# Mutations at the interface of a minibinder and a Leptospira OmpA-like domain

A phenylalanine in a loop of the target, surrounded by binder side chains, is the most distinctive residue of this site. The target is an OmpA-like domain-containing protein from Leptospira, and the binder is a helical miniprotein of 94 residues.

Target sequence: MIFENPYQKTEKQTDVTSFTIYFAKKSNLIPKPDLVRLQTVADFLNRNRNYEIHIDAHAVEGKNNEENIMISEKRSLEVERFLLIHFVEPNQIRRLFYGNTKSPNQTKEHEALNRRVEIQLHPMN

Starting binder: MKLNEEKYNKKQRKFLRKLNKKNKKIFNKVYDEYLNSDDDDDYDDLWELTLKRYIKYFKKKLKKLKKEGEKELAKIAKLFLKQTKKNYKIIKKQ

Structure prediction before any mutation:
Amino acid sequence: MIFENPYQKTEKQTDVTSFTIYFAKKSNLIPKPDLVRLQTVADFLNRNRNYEIHIDAHAVEGKNNEENIMISEKRSLEVERFLLIHFVEPNQIRRLFYGNTKSPNQTKEHEALNRRVEIQLHPMN
Amino acid sequence: MKLNEEKYNKKQRKFLRKLNKKNKKIFNKVYDEYLNSDDDDDYDDLWELTLKRYIKYFKKKLKKLKKEGEKELAKIAKLFLKQTKKNYKIIKKQ
């Protein structure tokens, strides 16, 4: 069976349709490798004004629920701001933040997996 | 933005690539300055400073292009300047 997938390498340019950015404890600094991926996302959104990005941010390492909301909001804003300075249109950005309410395993061993922003690209409408 | 190059001729597409490259250099310089700062509470200033430098750059570029008679390239630079100012207002309100 001839596997046709290896010759569709031009579609690899959209391999960033879904990924997760992980953050250091109580940080909203986007790691440099993720800035590279977000640049690819910004280029895609600029070529495809009919697509939107969903930014869903989380934090579990705050001292209480309100701090988790604040940290998750800051994480979501940093991603949005990167996209804006790279000329993504505001109407292409759906930004939400959840504090710890969407992190099912909040044990200390899993804390690093929960300090995150989930990125998804979707067609509009 | 008109980053889809279908509507631009070769000279305009080359100009767009140069603008994008310059903007990336500006952001990287501001980002590096921010990472090397001893003041950890200025991360929000990263984006405002970047956009202020973009405004300065595009204003200077627009003036030069008008002097050179590059009317079509000046229209492109004006679009970037206008969007940069709009983005600055958005981020400042957050």
């Amino acid at each position: 069976m001839i596997f046709e997938n290896p010759y569709q390498k031009t579609e690899k340019q959209t391999d960033v349709t879904s990924f997760t950015i992980y953050f250091a404890k109580k940080s909203n600094l986007i790691p440099k490798p993720d800035l590279v991926r977000l640049q690819t996302v910004a280029d895609f959104l600029n070529r495809n004004r009919n697509y939107e990005i969903h930014i869903d941010a989380h934090a579990v390492e705050g001292k209480n629920n309100e701090e988790n909301i604040m940290i998750s909001e800051k994480r979501s804003l940093e991603v949005e701001r990167f996209l804006l300075i790279h000329f993504v249109e505001p109407n292409q950005i759906r930004r939400l933040f959840y504090g710890n309410t969407k992190s099912p395993n909040q044990t200390k061993e899993h804390e690093a997996l929960n300090r995150r922003v989930e990125i998804q690209l979707h067609p509009m409408n | 933005m008109k980053l889809n190059e279908e509507k631009y001729n070769k000279k305009q597409r080359k100009f767009l690539r140069k603008l994008n490259k310059k903007n990336k250099k500006i952001f990287n310089k501001v980002y590096d300055e921010y990472l090397n700062s001893d003041d950890d509470d200025d991360y929000d200033d990263l984006w405002e400073l970047t956009l202020k430098r973009y405004i300065k750059y595009f204003k200077k570029k627009l003036k030069k292009l008008k002097k050179e008679g590059e009317k079509e390239l000046a229209k492109i630079a004006k679009l970037f300047l206008k969007q940069t100012k709009k983005n600055y207002k958005i981020i400042k309100k957050q």

That phenylalanine is target F87. Beside it lies a hydrophobic face formed by target L35, F82, L84 and I85, bordered by polar and charged residues. All structures and effects on binding described here come from computational prediction, not from experiment. Each mutant is made from and compared with the template, the best design up to that point, which is initially the starting binder.

## The C-terminus and the flanks of the site

Q94K is predicted to be severely damaging. The binder's terminal glutamine lies against target L77 and hydrogen bonds to target E80 and R81, whereas lysine only grazes R81. Glutamine can both donate and accept hydrogen bonds, which probably suits this pair of opposite charges. Lysine can only donate, and brings a positive charge toward the arginine.

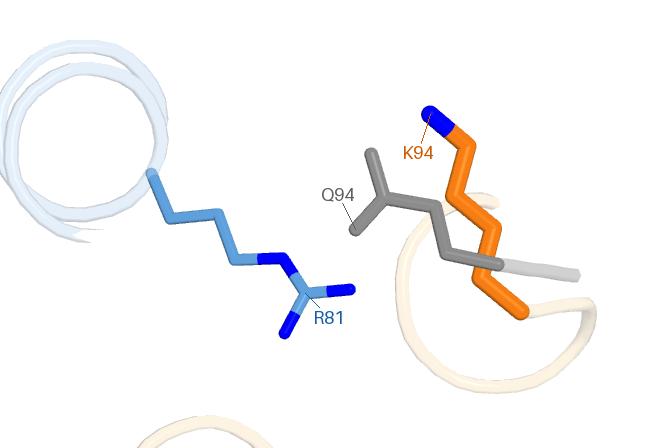
Q94K near target R81, with the old binder overlaid on the new pose and, as in all close-ups, the old side chain gray, the new one orange and target residues blue. Each close-up shows one of several predicted models, with close polar atoms joined by dashes; some don't hold up in repeat predictions, and the text doesn't count them.

With K24I+F58Y, predicted binding is weaker. In binder helix 2, isoleucine keeps the lysine's contact with target Q39. In helix 3, tyrosine makes only marginal contact with target F87, where phenylalanine sat against the ring, and binder Y54 loses F87 too. Looser packing around F87 is a plausible cause, but the mutations are not separated.

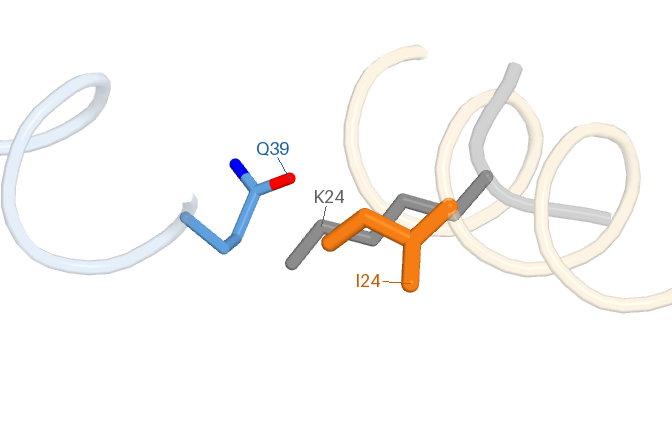
K24I beside target Q39.

K24S+Y43N is predicted to be tolerated, with essentially no change. The short serine just reaches target Q39 and H86, while asparagine in the binder's loop gives up the tyrosine's contacts with target N28 and L29. Neither original side chain appears essential here. The template is retained.

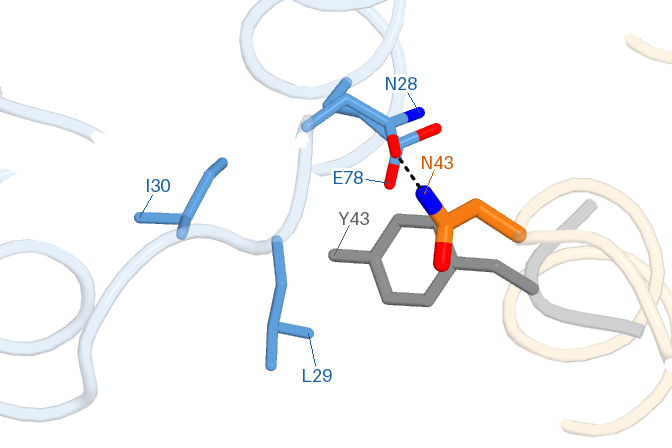
Y43N with target N28, L29, I30 and E78.

For K24F+N87M, the predicted effect is strongly negative. Binder F24 reaches beyond target Q39 to L35, V36 and F82. In helix 4, methionine touches target L84 and I85 but cannot reproduce the asparagine's hydrogen bond to the L84 backbone. The binder shifts, taking its F27 off target I85 and its Y54 and Q83 off target F87. The added hydrophobic contacts seem to come at the expense of the original fit.

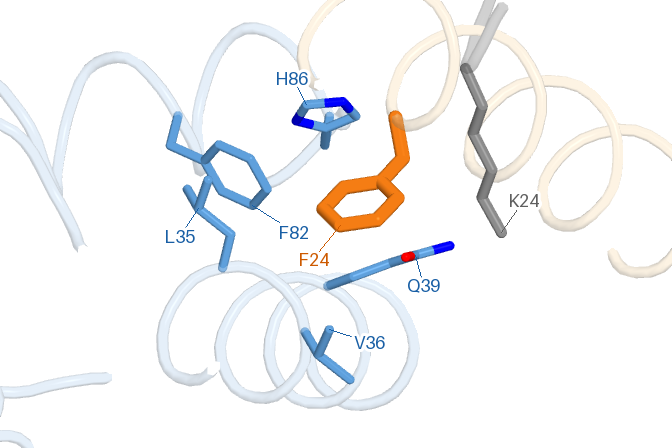
K24F among target L35, V36, Q39, F82 and H86.

## Loop position 43 and helix 4

Y43F+N87S leaves predicted binding about the same. Binder F43 has no lasting contact with the target, but S87 preserves both the contact with target L84 and the hydrogen bond to its backbone. Nearby, binder K86 gains a salt bridge to target E89. Together with the methionine mutant, this suggests that binder position 87 suits a small hydrogen-bond donor.

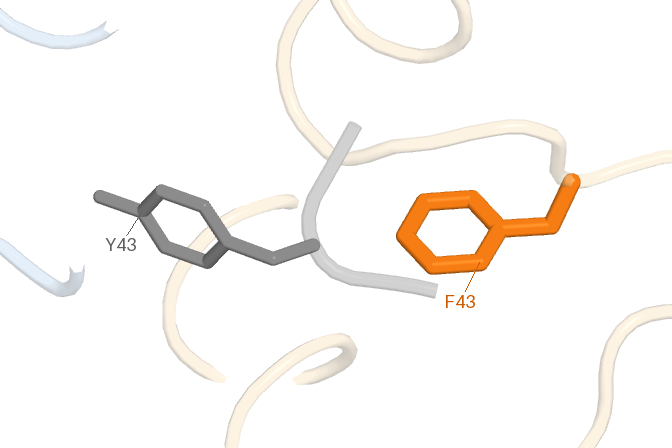
Y43F, with the old binder overlaid on the new pose and no target residue close enough to draw.

Y43L+I91Y is predicted to weaken binding sharply. Leucine keeps target N28 and L29 and adds E78, and the new tyrosine in helix 4 meets target R81 as isoleucine did. Elsewhere, binder F27, Y54 and N87 lose packing with target I85, F87 and L84, respectively. Since position 43 has accepted other residues, the bulk of Y91 is the likelier cause, although it is not tested alone.

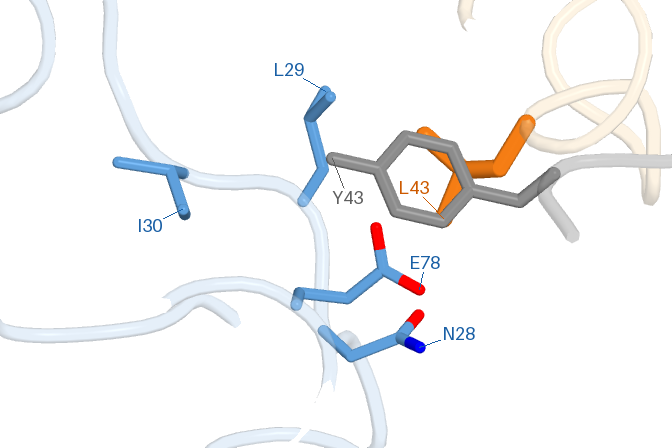
Y43L with target N28, L29, I30 and E78.

Y43R has a roughly neutral predicted effect. Arginine keeps the tyrosine's contacts and adds a hydrogen bond to target N28 and a salt bridge to target E78. Such pairs at the edge of an interface compete with water, which may explain why they bring no gain.

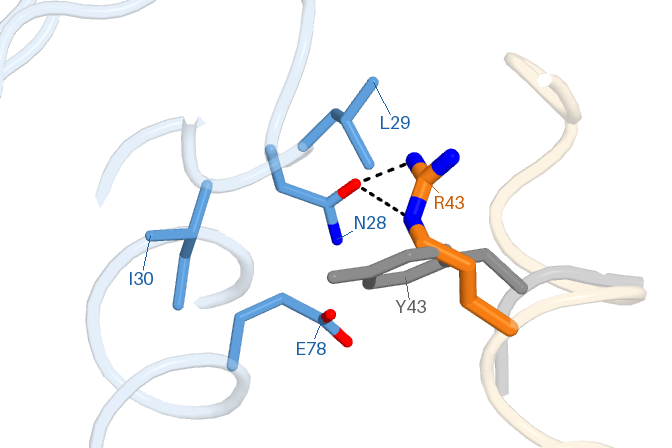
Y43R beside target N28, L29, I30 and E78.

Predicted binding is also essentially unchanged with N4D+I90T. Binder position 4, in helix 1, stays clear of the target. In helix 4, the smaller threonine leaves target P90 and only brushes L84, so the isoleucine's contact with the proline appears dispensable.

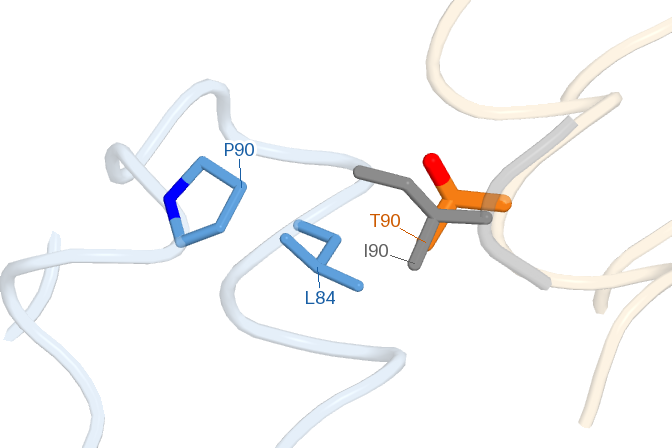
I90T near target L84 and P90.

N4A+Q94E is predicted to be highly damaging. No reliable binding arrangement emerges, so the new contacts cannot be described. Binder N4 has no persistent target contact and has already accepted aspartate, which points toward Q94E. Glutamate lacks the amide donor and could be repelled by target E80, a reading consistent with the need for a neutral group suggested by Q94K.

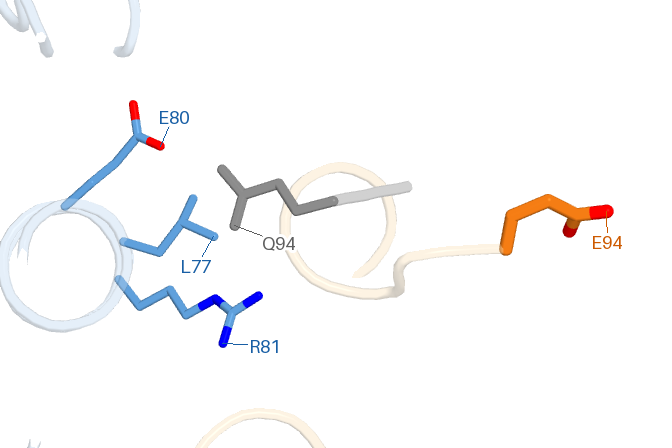
Q94E with target L77, E80 and R81, with the mutant overlaid on the template's pose.

Y43Q is predicted to be tolerated, without clear gain or loss. Glutamine drops the contacts with target N28 and L29, while binder T50 picks up target I85. The single mutants at position 43 thus fare alike whether or not they engage the target. The starting binder remains the template.

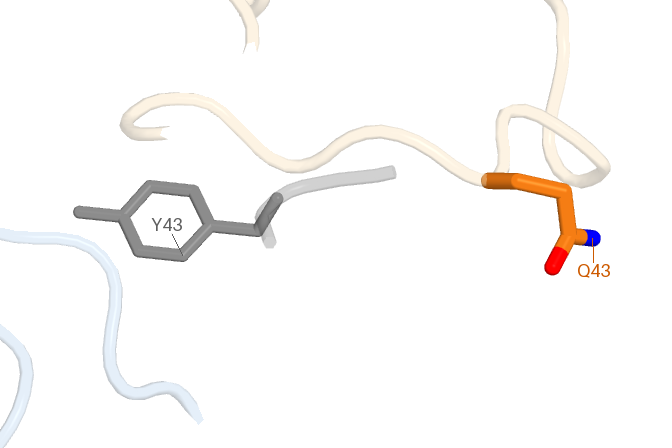
Y43Q, with the old binder overlaid on the new pose and no target residue within drawing range.

## Around target I85, H86 and F87

M1G+Y54R makes little difference to predicted binding. Glycine removes the contact between the binder's N-terminus and target F87. In helix 3, arginine trades the tyrosine's packing against target I85 and F87 for hydrogen bonds to the I85 backbone and H86, and the binder repositions. The polar gains may offset the lost packing.

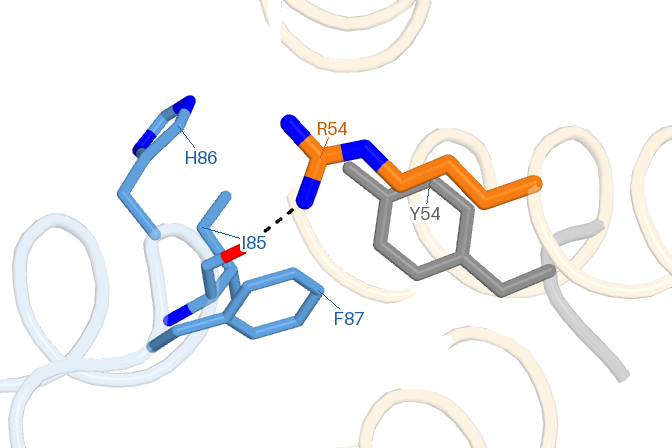
Y54R beside target I85, H86 and F87.

L16N+N20F is predicted to strengthen binding. Both positions lie in binder helix 2 and previously had no stable target contact. N16 still has none, but F20 rests against target N46 and F87. Binder N23 also reaches F87, and binder Y54 gains a hydrogen bond to the target I85 backbone. Covering F87 with another aromatic ring is the likeliest benefit, though L16N may contribute. This mutant becomes the template.

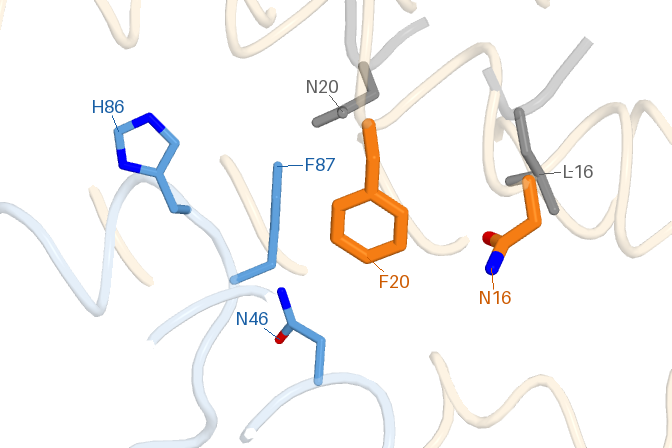
L16N+N20F with target N46, H86 and F87.

F27M has a large negative predicted effect. In helix 2, phenylalanine contacts target F82, I85 and H86, while methionine keeps I85 and H86 but loses F82. The binder moves, and its F20 leaves target N46 and F87 for N5 and P6. A flexible hydrophobic chain apparently cannot position the helix as a rigid ring does.

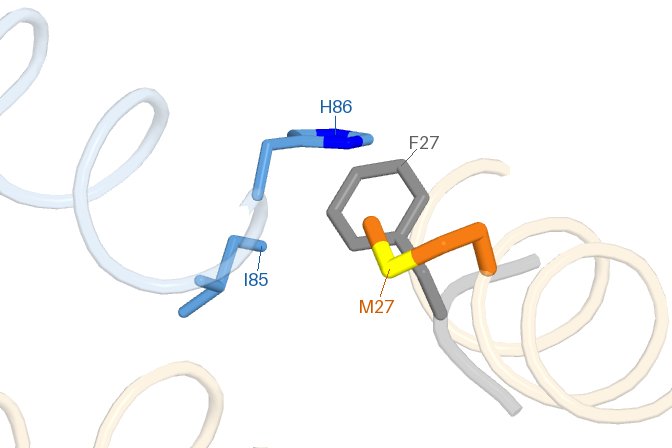
F27M near target I85 and H86, with the old binder overlaid on the new pose.

F20L+Q83F is predicted to weaken binding. Leucine retains target F87 but loses N46, while the new phenylalanine in helix 4 touches target E89 as well as F87. Hydrogen bonds from the binder M1 backbone to target E89 and from binder Y54 to the target I85 backbone disappear. Either the smaller residue at 20 or crowding at 83 could be responsible.

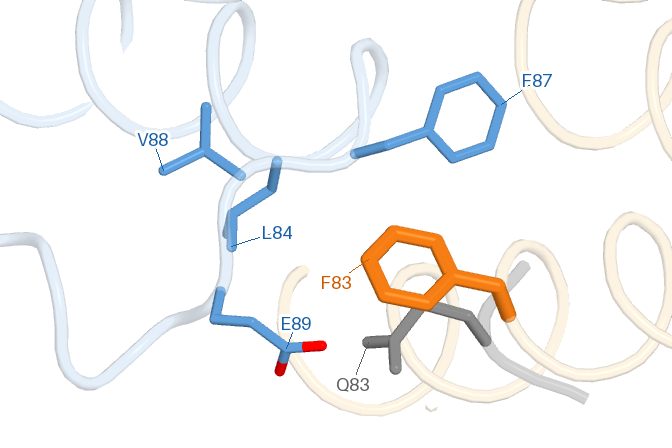
Q83F among target L84, F87, V88 and E89.

Y54Q is predicted to be advantageous. Glutamine gives up the tyrosine's packing against target I85 and F87 and its hydrogen bond to the I85 backbone, leaving only a faint touch of I85. Binder N23 now bonds to that backbone, and binder F27 reaches target L35, although binder F20 loses target N46. The contacts at 54 do not explain the gain, but a smaller side chain may let helix 2 settle more closely. Y54Q is carried into the template.

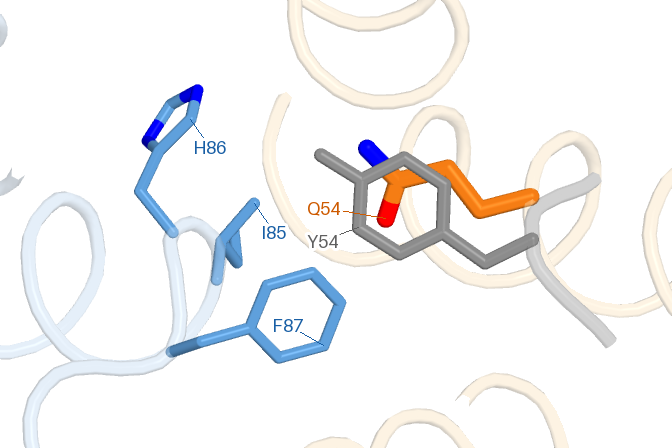
Y54Q near target I85, H86 and F87.

## Helix 2 and the target's hydrophobic face

With N23Y+F27D, predicted binding is much weaker, and the model finds no dependable placement for the binder. In the template, N23 bonds to the target I85 backbone and touches F87, and binder F27 lies against target L35, F82 and H86. Tyrosine might crowd the first site and aspartate would bring a charge to the largely nonpolar second one, so either could be at fault.

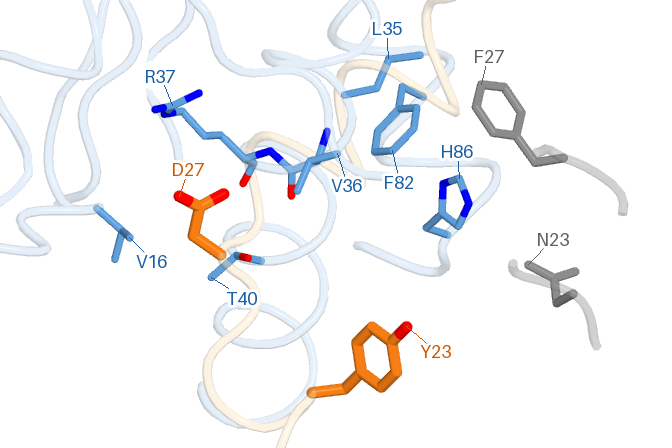
N23Y+F27D with target residues including L35, V36, F82 and H86, with the mutant overlaid on the template's pose.

D32I is predicted to weaken binding greatly. The binder's aspartate forms a salt bridge with target K32, which isoleucine cannot make. The binder shifts so that its I32 skims target R47, its K24 loses a salt bridge to target D43, and its M1 leaves target F87 and E89. Unlike the charge pair introduced by Y43R, this one appears to help hold the binder in register.

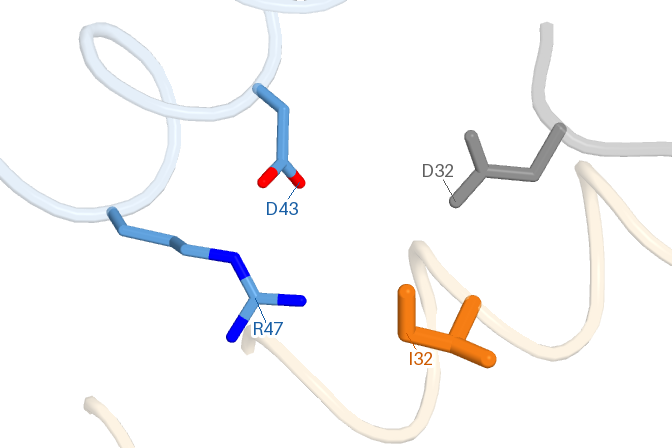
D32I near target D43 and R47, with the old binder overlaid on the new pose.

The predicted effect of M1L+F27Y is positive. Leucine keeps the N-terminal contact with target F87, though backbone hydrogen bonds to target R49 and E89 are lost. Tyrosine retains the phenylalanine's contacts with target L35, F82 and H86 and adds I85. Fuller coverage of this face by an aromatic ring plausibly accounts for the gain, but neither mutation is isolated. Both join the template.

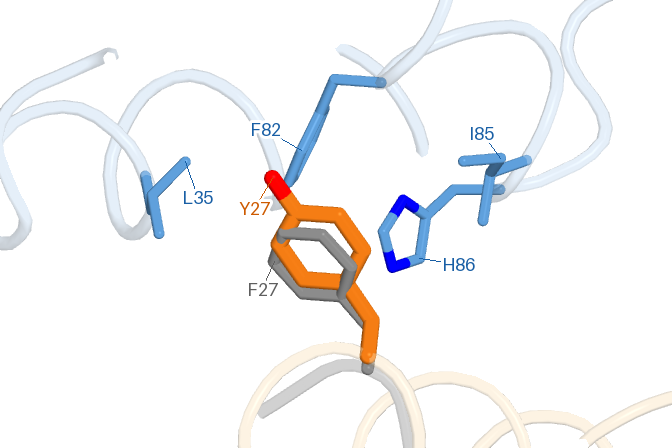
F27Y against target L35, F82, I85 and H86.

Y27E+Y31R is predicted to be very damaging. Glutamate hydrogen bonds to target H86 but abandons L35, F82 and I85. One helical turn away, arginine keeps target L29 and L35 and the bond to the I30 backbone, but loses the tyrosine's packing against target K32 and the bond to its backbone. Binder N23 and K24 also lose their polar links to target I85 and D43. The result fits a need for a ring at 27, although Y31R may share the cost.

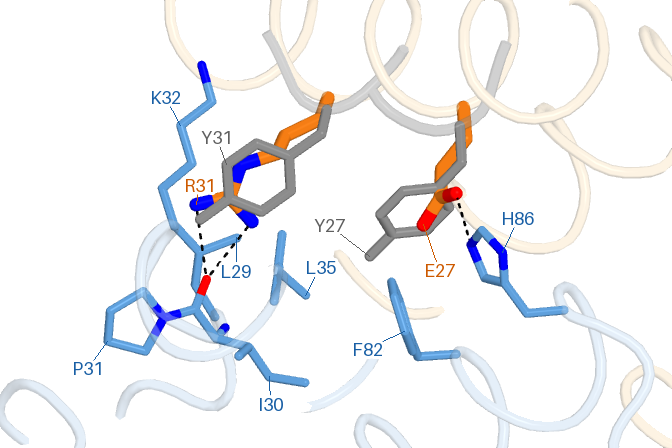
Y27E+Y31R with target L29, I30, K32, L35, F82 and H86.

## The interface as a whole

The best design carries M1L+L16N+N20F+F27Y+Y54Q. Its predicted binding is much stronger than that of the starting binder, and its interface is modelled with confidence.

Final binder: LKLNEEKYNKKQRKFNRKLFKKNKKIYNKVYDEYLNSDDDDDYDDLWELTLKRQIKYFKKKLKKLKKEGEKELAKIAKLFLKQTKKNYKIIKKQ

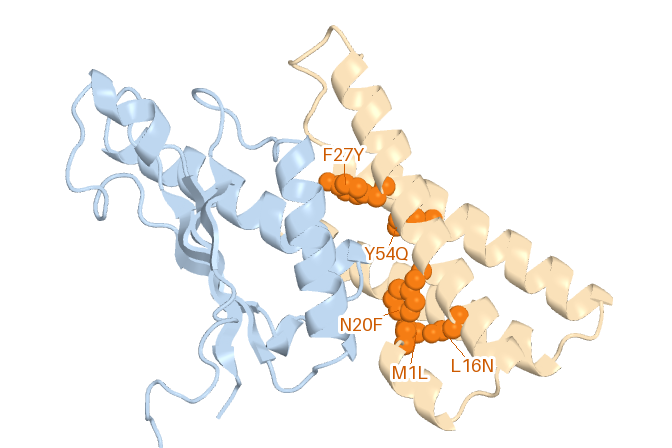
The final complex, with the target pale blue, the binder pale orange and side chains that differ from the start shown as orange spheres.

The predictions favor a binder that covers the target's hydrophobic face from helix 2. Binder position 27 calls for an aromatic ring against target L35, F82, I85 and H86, with tyrosine in the best design. Target F87 is enclosed by binder L1, F20, N23, F80 and Q83, and phenylalanine appears preferable at 20. At binder position 54, glutamine is favored over tyrosine. Binder Y31, W47 and L51 complete the packing, though none is tested alone.

Polar anchors flank this core. The predictions favor an acidic residue at binder position 32 opposite target K32, and a neutral amide at 94 between target E80 and R81. Small donors at binder positions 23 and 87 bond to the backbone of target I85 and L84, although the evidence for their importance comes from double mutants. Binder positions 4, 43 and 90 appear permissive.

The clearest changes to avoid are loss of the ring at binder position 27, a hydrophobic residue at 32 and a charge at 94. Large hydrophobic or aromatic replacements at binder positions 23, 24, 83, 87 and 91 also warrant caution, since they appear only in double mutants with weaker predicted binding.